# Side-chain swaps in a minibinder against Rpo7

The target was the DNA-directed RNA polymerase subunit Rpo7 from Thermoprotei.

Target sequence: MVYRLYRIRDVVRIPPEKFNKPLEEAAWEELRQSYEGMITKNLGIIVTVLDVKVDPQGKVIPGDGATYHKAEFTVLAFYPFIKEVVEGRINTVLAHGAFVDLGASDGFIYINQISDEKIDYDPTRPALILRESRRMLERGDAVRARVYNVAPLPGKGLRVQLTMRQPFLGKIEWIKKEIEKQKRS

Starting minibinder sequence: DRKYEILEVVEIPAEVIQAMLKALRLAQRAEDDASVVEYELRSPDTYYKVKAEKLGDLYKVRLRKISGGKVERYTMVVKDGRITKLYKEQ

This is the structural model for those sequences.
Amino acid sequence: MVYRLYRIRDVVRIPPEKFNKPLEEAAWEELRQSYEGMITKNLGIIVTVLDVKVDPQGKVIPGDGATYHKAEFTVLAFYPFIKEVVEGRINTVLAHGAFVDLGASDGFIYINQISDEKIDYDPTRPALILRESRRMLERGDAVRARVYNVAPLPGKGLRVQLTMRQPFLGKIEWIKKEIEKQKRS
Amino acid sequence: DRKYEILEVVEIPAEVIQAMLKALRLAQRAEDDASVVEYELRSPDTYYKVKAEKLGDLYKVRLRKISGGKVERYTMVVKDGRITKLYKEQ
Repeated sequence: MVYRLYRIRDVVRIPPEKFNKPLEEAAWEELRQSYEGMITKNLGIIVTVLDVKVDPQGKVIPGDGATYHKAEFTVLAFYPFIKEVVEGRINTVLAHGAFVDLGASDGFIYINQISDEKIDYDPTRPALILRESRRMLERGDAVRARVYNVAPLPGKGLRVQLTMRQPFLGKIEWIKKEIEKQKRS
Repeated sequence: DRKYEILEVVEIPAEVIQAMLKALRLAQRAEDDASVVEYELRSPDTYYKVKAEKLGDLYKVRLRKISGGKVERYTMVVKDGRITKLYKEQ
């Protein structure tokens, strides 16, 4: 599960230039500016702010023309937890690994995390080729992988490191063939 | 220092989000004012039915997941290219 809805309580500052619009609309705009796209250590990437409820009783601070209101709202957050199994499509193949589109962020599979087999890189396709089985990994391939590291990259998203070197991980095509082989034995 | 309090968390399966977004993209590519896209996904133990509708200037996406006799329903609303509602129905 890489997406989560969090119900959040916070205080929102409504600036004077937004007093002419409905309070919940102003608060939603302000909360979006504060949270949307924010890369957090605990929640991951905040994708969007939803379902804003605002206490109509605001407080004023001397010297500040804004009003401050208690608010409850929902955020949609993207955070692949360590050990989670994720699925995505290869979007880039490089000599040292491949990027996987996970949604709000990419993950990376280093070449040594793809297989126990020796792997050749074909720069013309591009593709990663498992030498013994002749299996290939290319852009657009659907893969299943496990997250083994996640770290924030300020201004860029999350650094998500993936492995396919475990049972029932890898290209979905390979996994399906292995399951069918086991049923026949 | 941003200070906030987490009140609750609801996990949404990634396949649910992906299915709803796929239906949304298909509905957005349709040219009709009242375009409707439906599709089904079936696996050995799980069935999904997804419907995306264009309703004026917004899109409404509903997903039904049936697994082990249990029914889960999710709704997503998109306006001006932004998600404005997303929830699991009771």

All structures and all effects of sequence changes described here were inferred from computational predictions rather than measured.

## Glu5Thr, Val10Leu and Glu11Val

Swapping in Glu5Thr, Val10Leu and Glu11Val was predicted to destabilize the complex relative to the starting design, the first reference. The binder's Glu5 and Glu11, in and just before its first strand, had formed salt bridges with target Arg9 and Arg4, while Val10 hydrogen-bonded to Leu5 through the backbone. The variant could not be placed reliably, but losing both charges plausibly hurt.

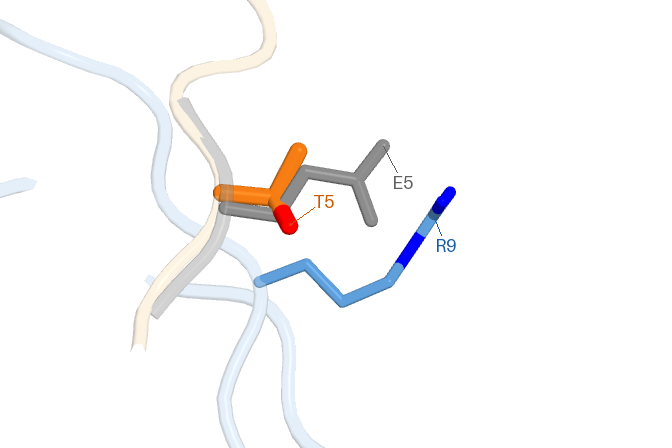
Glu5Thr beside target Arg9, with the old side chain gray, the new one orange and the target blue. Throughout, dashed lines are the polar contacts of just the one model drawn; the discussion ignores those that don't recur across predictions.

## Leu7Tyr

Leu7Tyr alone was predicted to destabilize the complex. In the reference, this strand residue paired its backbone with target Arg7 and lay against Arg7, Arg9 and Glu72. No dependable binding mode emerged, so a poor fit of the ring among these long side chains was only a possible explanation.

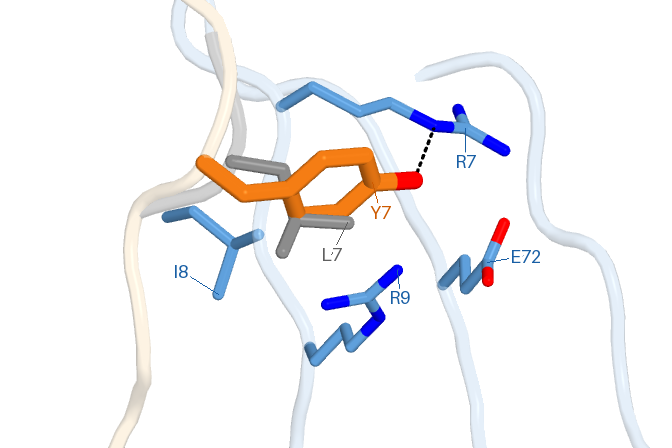
Leu7Tyr with target Arg7, Ile8, Arg9 and Glu72.

## Val9Thr and Val10Ile

Val9Thr with Val10Ile gave a predicted destabilization. The binder's Val9 had rested on target Arg4 and Tyr6, and Val10 had bonded to the Leu5 backbone. A hydroxyl at position 9 may have suited that packing less than a methyl, although the variant's placement was uncertain.

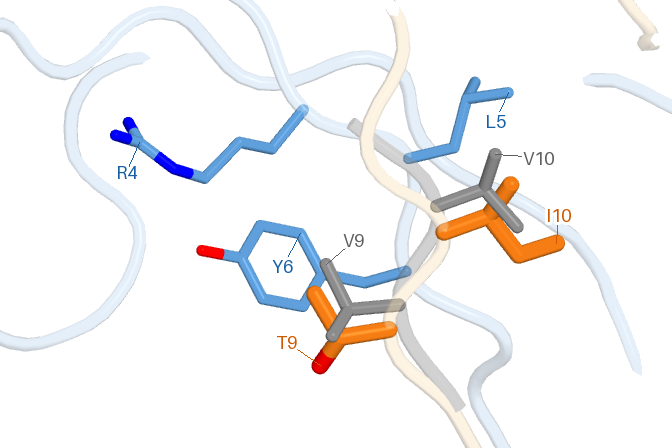
Val9Thr and Val10Ile near target Arg4, Leu5 and Tyr6.

## Arg2Glu, Glu5Trp and Ile17Leu

Together, Arg2Glu, Glu5Trp and Ile17Leu were predicted to destabilize the complex greatly. The binder's Arg2 had engaged target Asp10 and Tyr35, Glu5 had paired with Arg9, and Ile17, in the first helix, had touched Tyr3. The variant found no convincing position, possibly because it removed two salt bridges and brought an acid near Asp10.

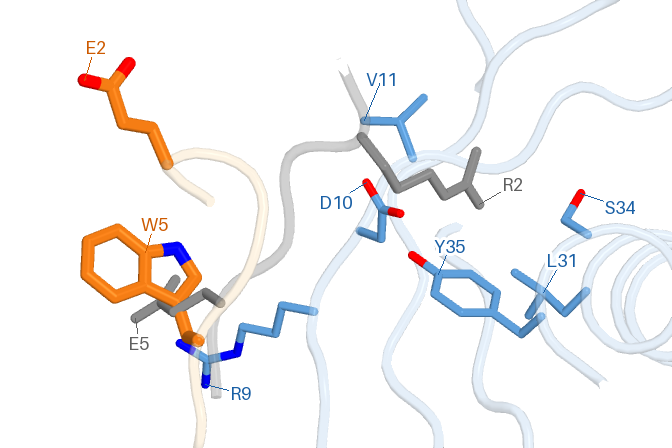
Glu5Trp and Arg2Glu near target Arg9, Asp10 and Tyr35.

## Tyr4Trp

Tyr4Trp was predicted to stabilize the complex greatly, and became the reference. In the binder's N-terminal loop, tyrosine had packed against target Ile8, Asp10, Tyr35 and Leu43. Tryptophan left Asp10, kept the others and added Met38, Thr40 and Ile46, suggesting that its larger ring filled this mostly hydrophobic pocket better. Binder Glu8 meanwhile stopped packing against target Arg7.

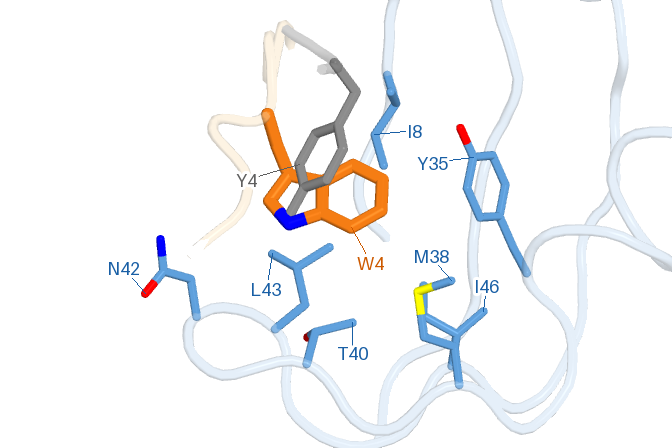
Tyr4Trp among target Ile8, Tyr35, Met38, Thr40, Leu43 and Ile46.

## Glu5Gly and Pro44Lys

A predicted destabilization followed Glu5Gly and Pro44Lys. Gly5 preserved the backbone bond to target Arg9 but lost the salt bridge and packing with it. Binder position 44 made no lasting contact in either form, making Glu5Gly the likelier cause, though an effect on the fold remained possible.

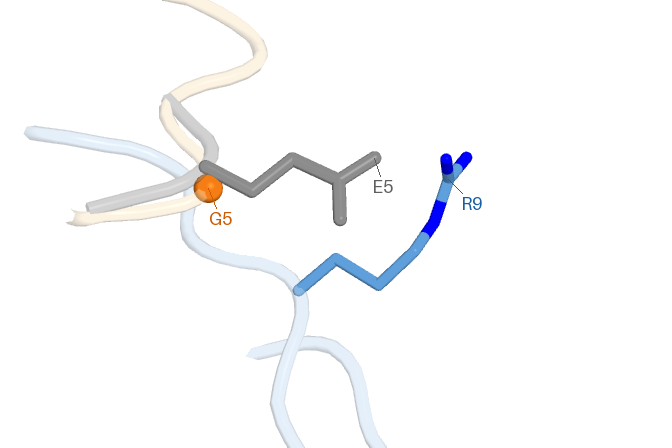
Glu5Gly beside target Arg9.

## Arg2His, Trp4Tyr and Val10Ile

The variant carrying Arg2His, Trp4Tyr and Val10Ile was predicted to destabilize the complex severely. The binder's His2 packed on target Tyr35 and Met38, but offered Asp10 only a hydrogen bond in place of a salt bridge. Tyr4 surrendered target Met38, Thr40 and Ile46, while Ile10 retained the backbone pairing. The changes in the N-terminal loop probably mattered most.

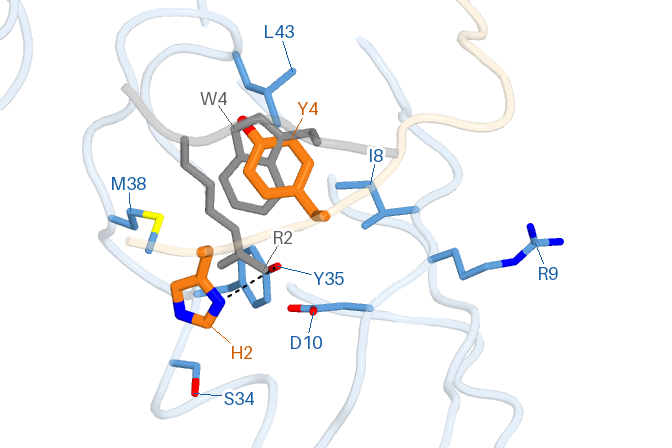
Trp4Tyr and Arg2His near target Ile8, Asp10, Tyr35, Met38 and Leu43.

## Trp4Tyr and Ile12Val

Pairing Trp4Tyr with Ile12Val was predicted to destabilize the complex. The binder's Val12 reproduced isoleucine's backbone bond to target Tyr3 and its packing on Leu5. Tyr4 again covered less of the pocket, which probably explained the loss.

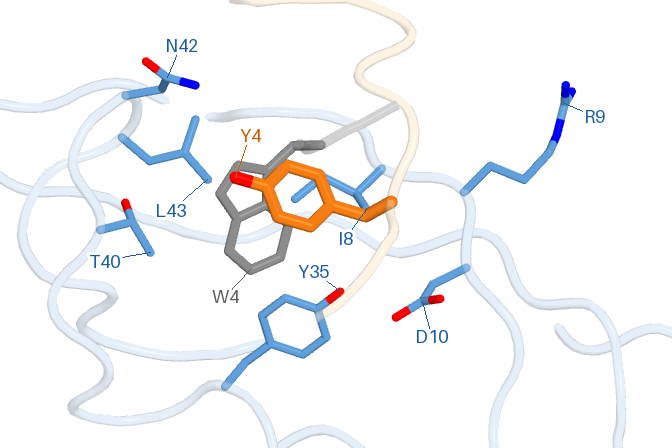
Trp4Tyr with target Ile8, Asp10, Tyr35 and Leu43.

## Ile12Phe, Gln18Thr and Pro44Asp

Ile12Phe, Gln18Thr and Pro44Asp produced a large predicted destabilization. The binder's Phe12 kept its contacts and added packing on target Tyr3, and Thr18 merely grazed Leu102 and Gly103. Asp44, however, lay near target Glu87. Repulsion between these acids, or crowding by the new ring, may have been responsible.

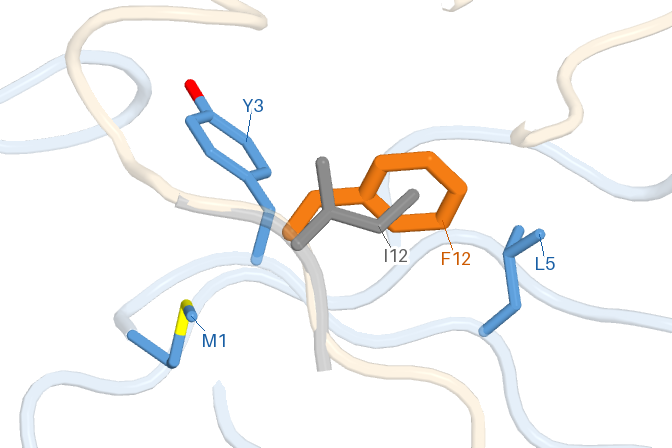
Ile12Phe near target Met1, Tyr3 and Leu5.

## Ile17Leu and Asp32Gly

Ile17Leu and Asp32Gly were predicted to stabilize the complex, and both passed into the new reference. The binder's Leu17 touched target Tyr3 as isoleucine had, and loop position 32 had no persistent contact before or after. The contacts did not explain the gain, although leucine generally suits helices better and glycine eases tight turns.

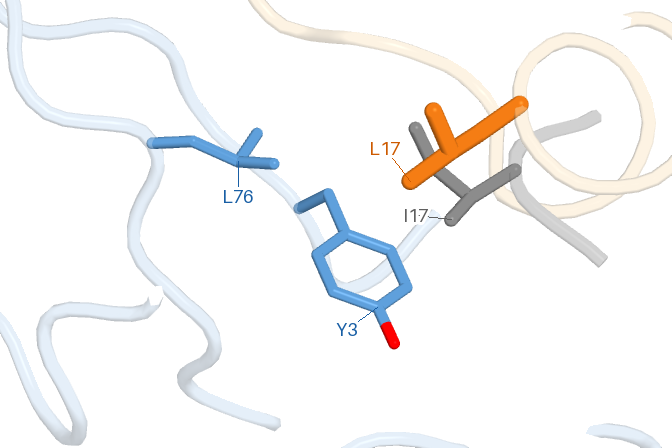
Ile17Leu near target Tyr3 and Leu76.

## Glu11Gln, Ala14Lys and Thr84Gly

With Glu11Gln, Ala14Lys and Thr84Gly, the predicted destabilization was large. The binder's Gln11 still touched target Arg4 but lacked the charge for a salt bridge, while Lys14 met Tyr3 as alanine had. In the binder's sixth strand, Gly84 kept its backbone bond to target Asp51 but left Trp28, and nearby Arg82 lost target Arg32 and Glu36. Glycine may have loosened that strand, compounding the lost charge.

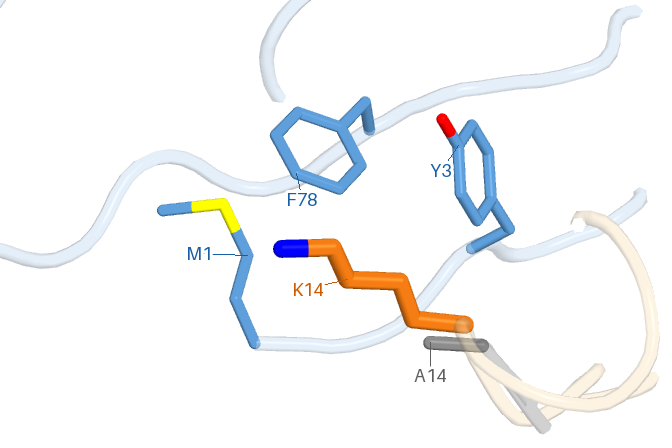
Ala14Lys near target Met1, Tyr3 and Phe78.

## Leu17Val and Leu86Ile

Leu17Val combined with Leu86Ile was predicted to destabilize the complex markedly. The binder's Val17 still touched target Tyr3, while Ile86 kept Leu5 and Leu50 but lost Leu76. The backbone bond from binder Thr84 to target Asp51 also disappeared. A shifted sixth strand, or valine's poor fit to a helix, could have contributed.

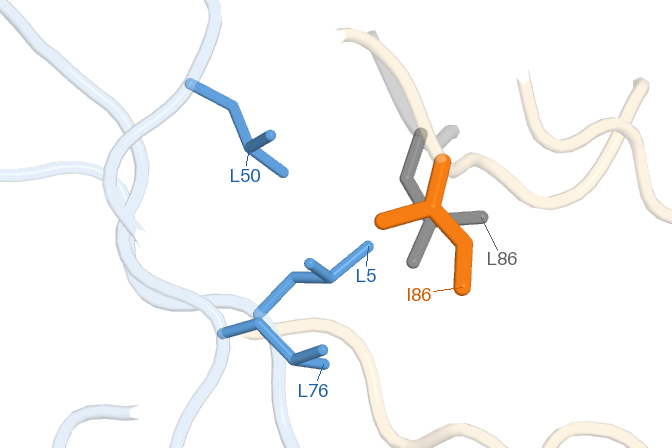
Leu86Ile with target Leu5, Leu50 and Leu76.

## Leu7Trp, Val9Ala and Ile12Leu

Introducing Leu7Trp, Val9Ala and Ile12Leu was predicted to destabilize the complex strongly. The binder's Trp7 added contact with target Ile8, but Ala9 no longer reached Arg4, and Leu12 lost Leu5 and a backbone bond to Met1. Binder Glu11 also stopped packing against Arg4. Poorer packing along the first strand seemed the likely cause.

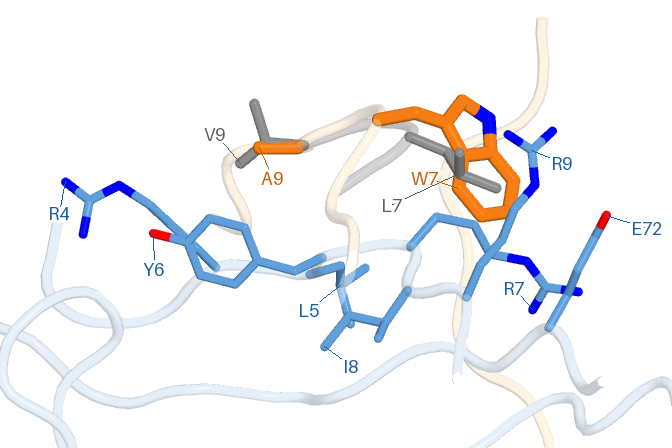
Leu7Trp and Val9Ala along target Arg4 to Arg9, with Glu72.

## Arg2Leu, Trp4Val and Leu86Tyr

For Arg2Leu, Trp4Val and Leu86Tyr, the prediction was a destabilized complex. The binder's Val4 reached only target Ile8 and Tyr35, and Tyr86 only Leu5. Leu2 gave up the salt bridge to target Asp10, but packed on Tyr35, Met38 and Thr40 and bonded to Asn42, perhaps partly replacing the tryptophan.

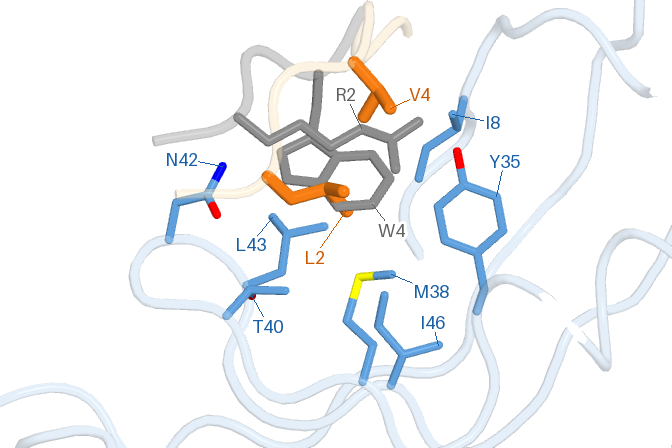
Trp4Val and Arg2Leu near target Ile8, Tyr35, Met38, Thr40 and Asn42.

## Leu7Glu and Ile83Val

Leu7Glu and Ile83Val brought a steep predicted destabilization. The binder's Ile83 had only brushed target Trp28, Val49 and Leu50, whereas Leu7 had packed against Arg7, Arg9 and Glu72. Despite those arginines, glutamate may have been a poor substitute for a nonpolar side chain beside Glu72, though no reliable arrangement was obtained.

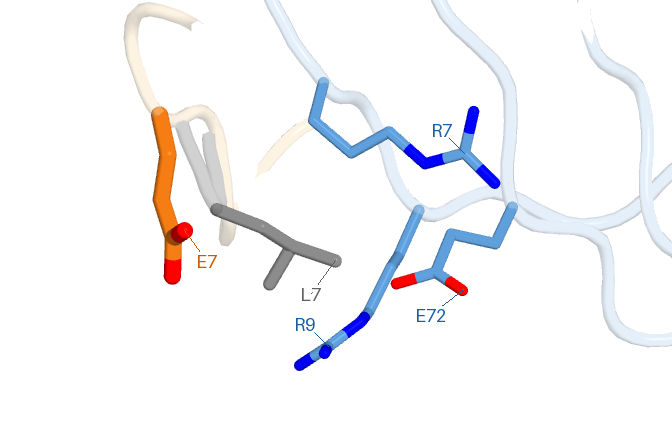
Leu7Glu with target Arg7, Arg9 and Glu72.

## Ile12Val, Thr84Val and Leu86Phe

The combination of Ile12Val, Thr84Val and Leu86Phe was predicted to stabilize the complex, and became the reference. The binder's Val12 added packing on target Tyr3 but lost the backbone bond to Met1. Val84 kept the Asp51 bond without touching Trp28, and Phe86 retained only Leu5, while binder Ile83 settled against target Leu50. These mixed changes did not clearly explain the gain, and showed that the Trp28 and Leu76 contacts lost here were dispensable.

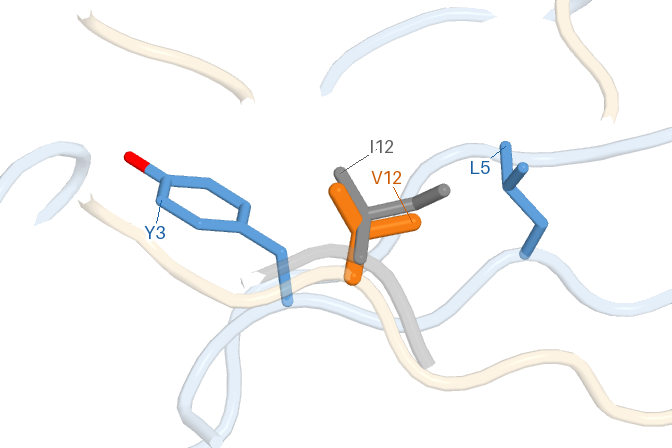
Ile12Val with target Tyr3 and Leu5.

## Leu7Trp and Lys85Ala

Leu7Trp with Lys85Ala was predicted to destabilize the complex substantially. The binder's Lys85 had formed a salt bridge with target Asp51, which alanine could not supply, and tryptophan again put a ring where leucine had met Arg7, Arg9 and Glu72. Either could have hurt, but the variant's placement was too uncertain to tell.

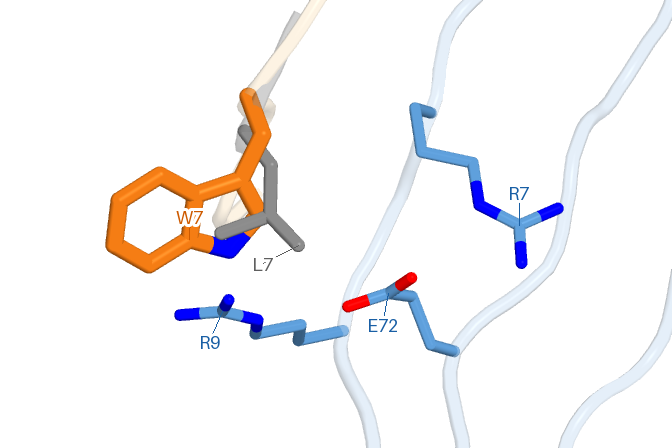
Leu7Trp with target Arg7, Arg9 and Glu72.

## Glu11Asp and Arg82His

A large destabilization was predicted for Glu11Asp and Arg82His. The binder's Asp11 kept its charge but lost target Met1 and Arg4, apparently being too short. His82 still packed on target Trp28 and Arg32, and hydrogen-bonded to Arg32 and Glu36. It relieved the like-charge pairing with Arg32 but forfeited the Glu36 salt bridge, and binder Asp1 lost its bridge to target Lys41.

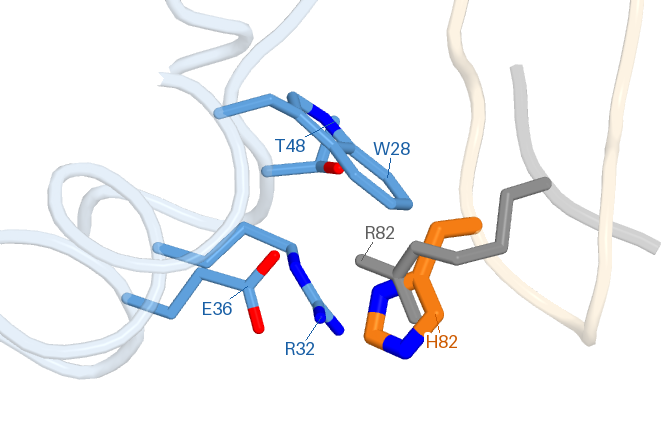
Arg82His with target Trp28, Arg32 and Glu36.

## What the target favored

The best design carried Tyr4Trp, Ile12Val, Ile17Leu, Asp32Gly, Thr84Val and Leu86Phe. Its interface was modelled confidently, and the swaps together were predicted to stabilize the complex greatly relative to the start.

Final sequence: DRKWEILEVVEVPAEVLQAMLKALRLAQRAEGDASVVEYELRSPDTYYKVKAEKLGDLYKVRLRKISGGKVERYTMVVKDGRIVKFYKEQ

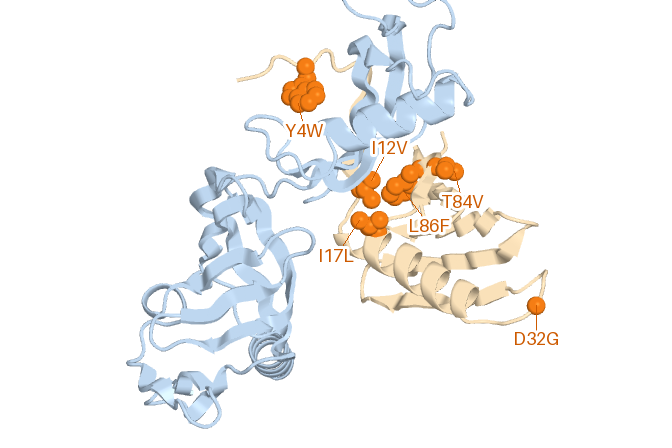
The final complex, with the target pale blue, the binder pale orange and the changed side chains as orange spheres.

The predictions favored a binder that paired its backbone with target Tyr3, Leu5, Arg7 and Arg9, and made a second attachment at Asp51. The clearest side-chain preferences, each tested alone, were tryptophan over tyrosine at binder position 4, in the pocket around target Tyr35, and leucine over tyrosine at position 7.

The remaining preferences rested on combined swaps. Long, complementary charged side chains were favored: binder Arg2 for target Asp10, Glu5 for Arg9, Glu11 for Arg4, Arg82 for Glu36 and Lys85 for Asp51. Nonpolar residues suited the rest, with valine at binder positions 9 and 84, valine or isoleucine at 12, leucine at 17, and leucine or phenylalanine at 86. The predictions argued against shrinking position 4, placing a ring or an acid at position 7, and neutralizing or shortening the salt-bridge partners.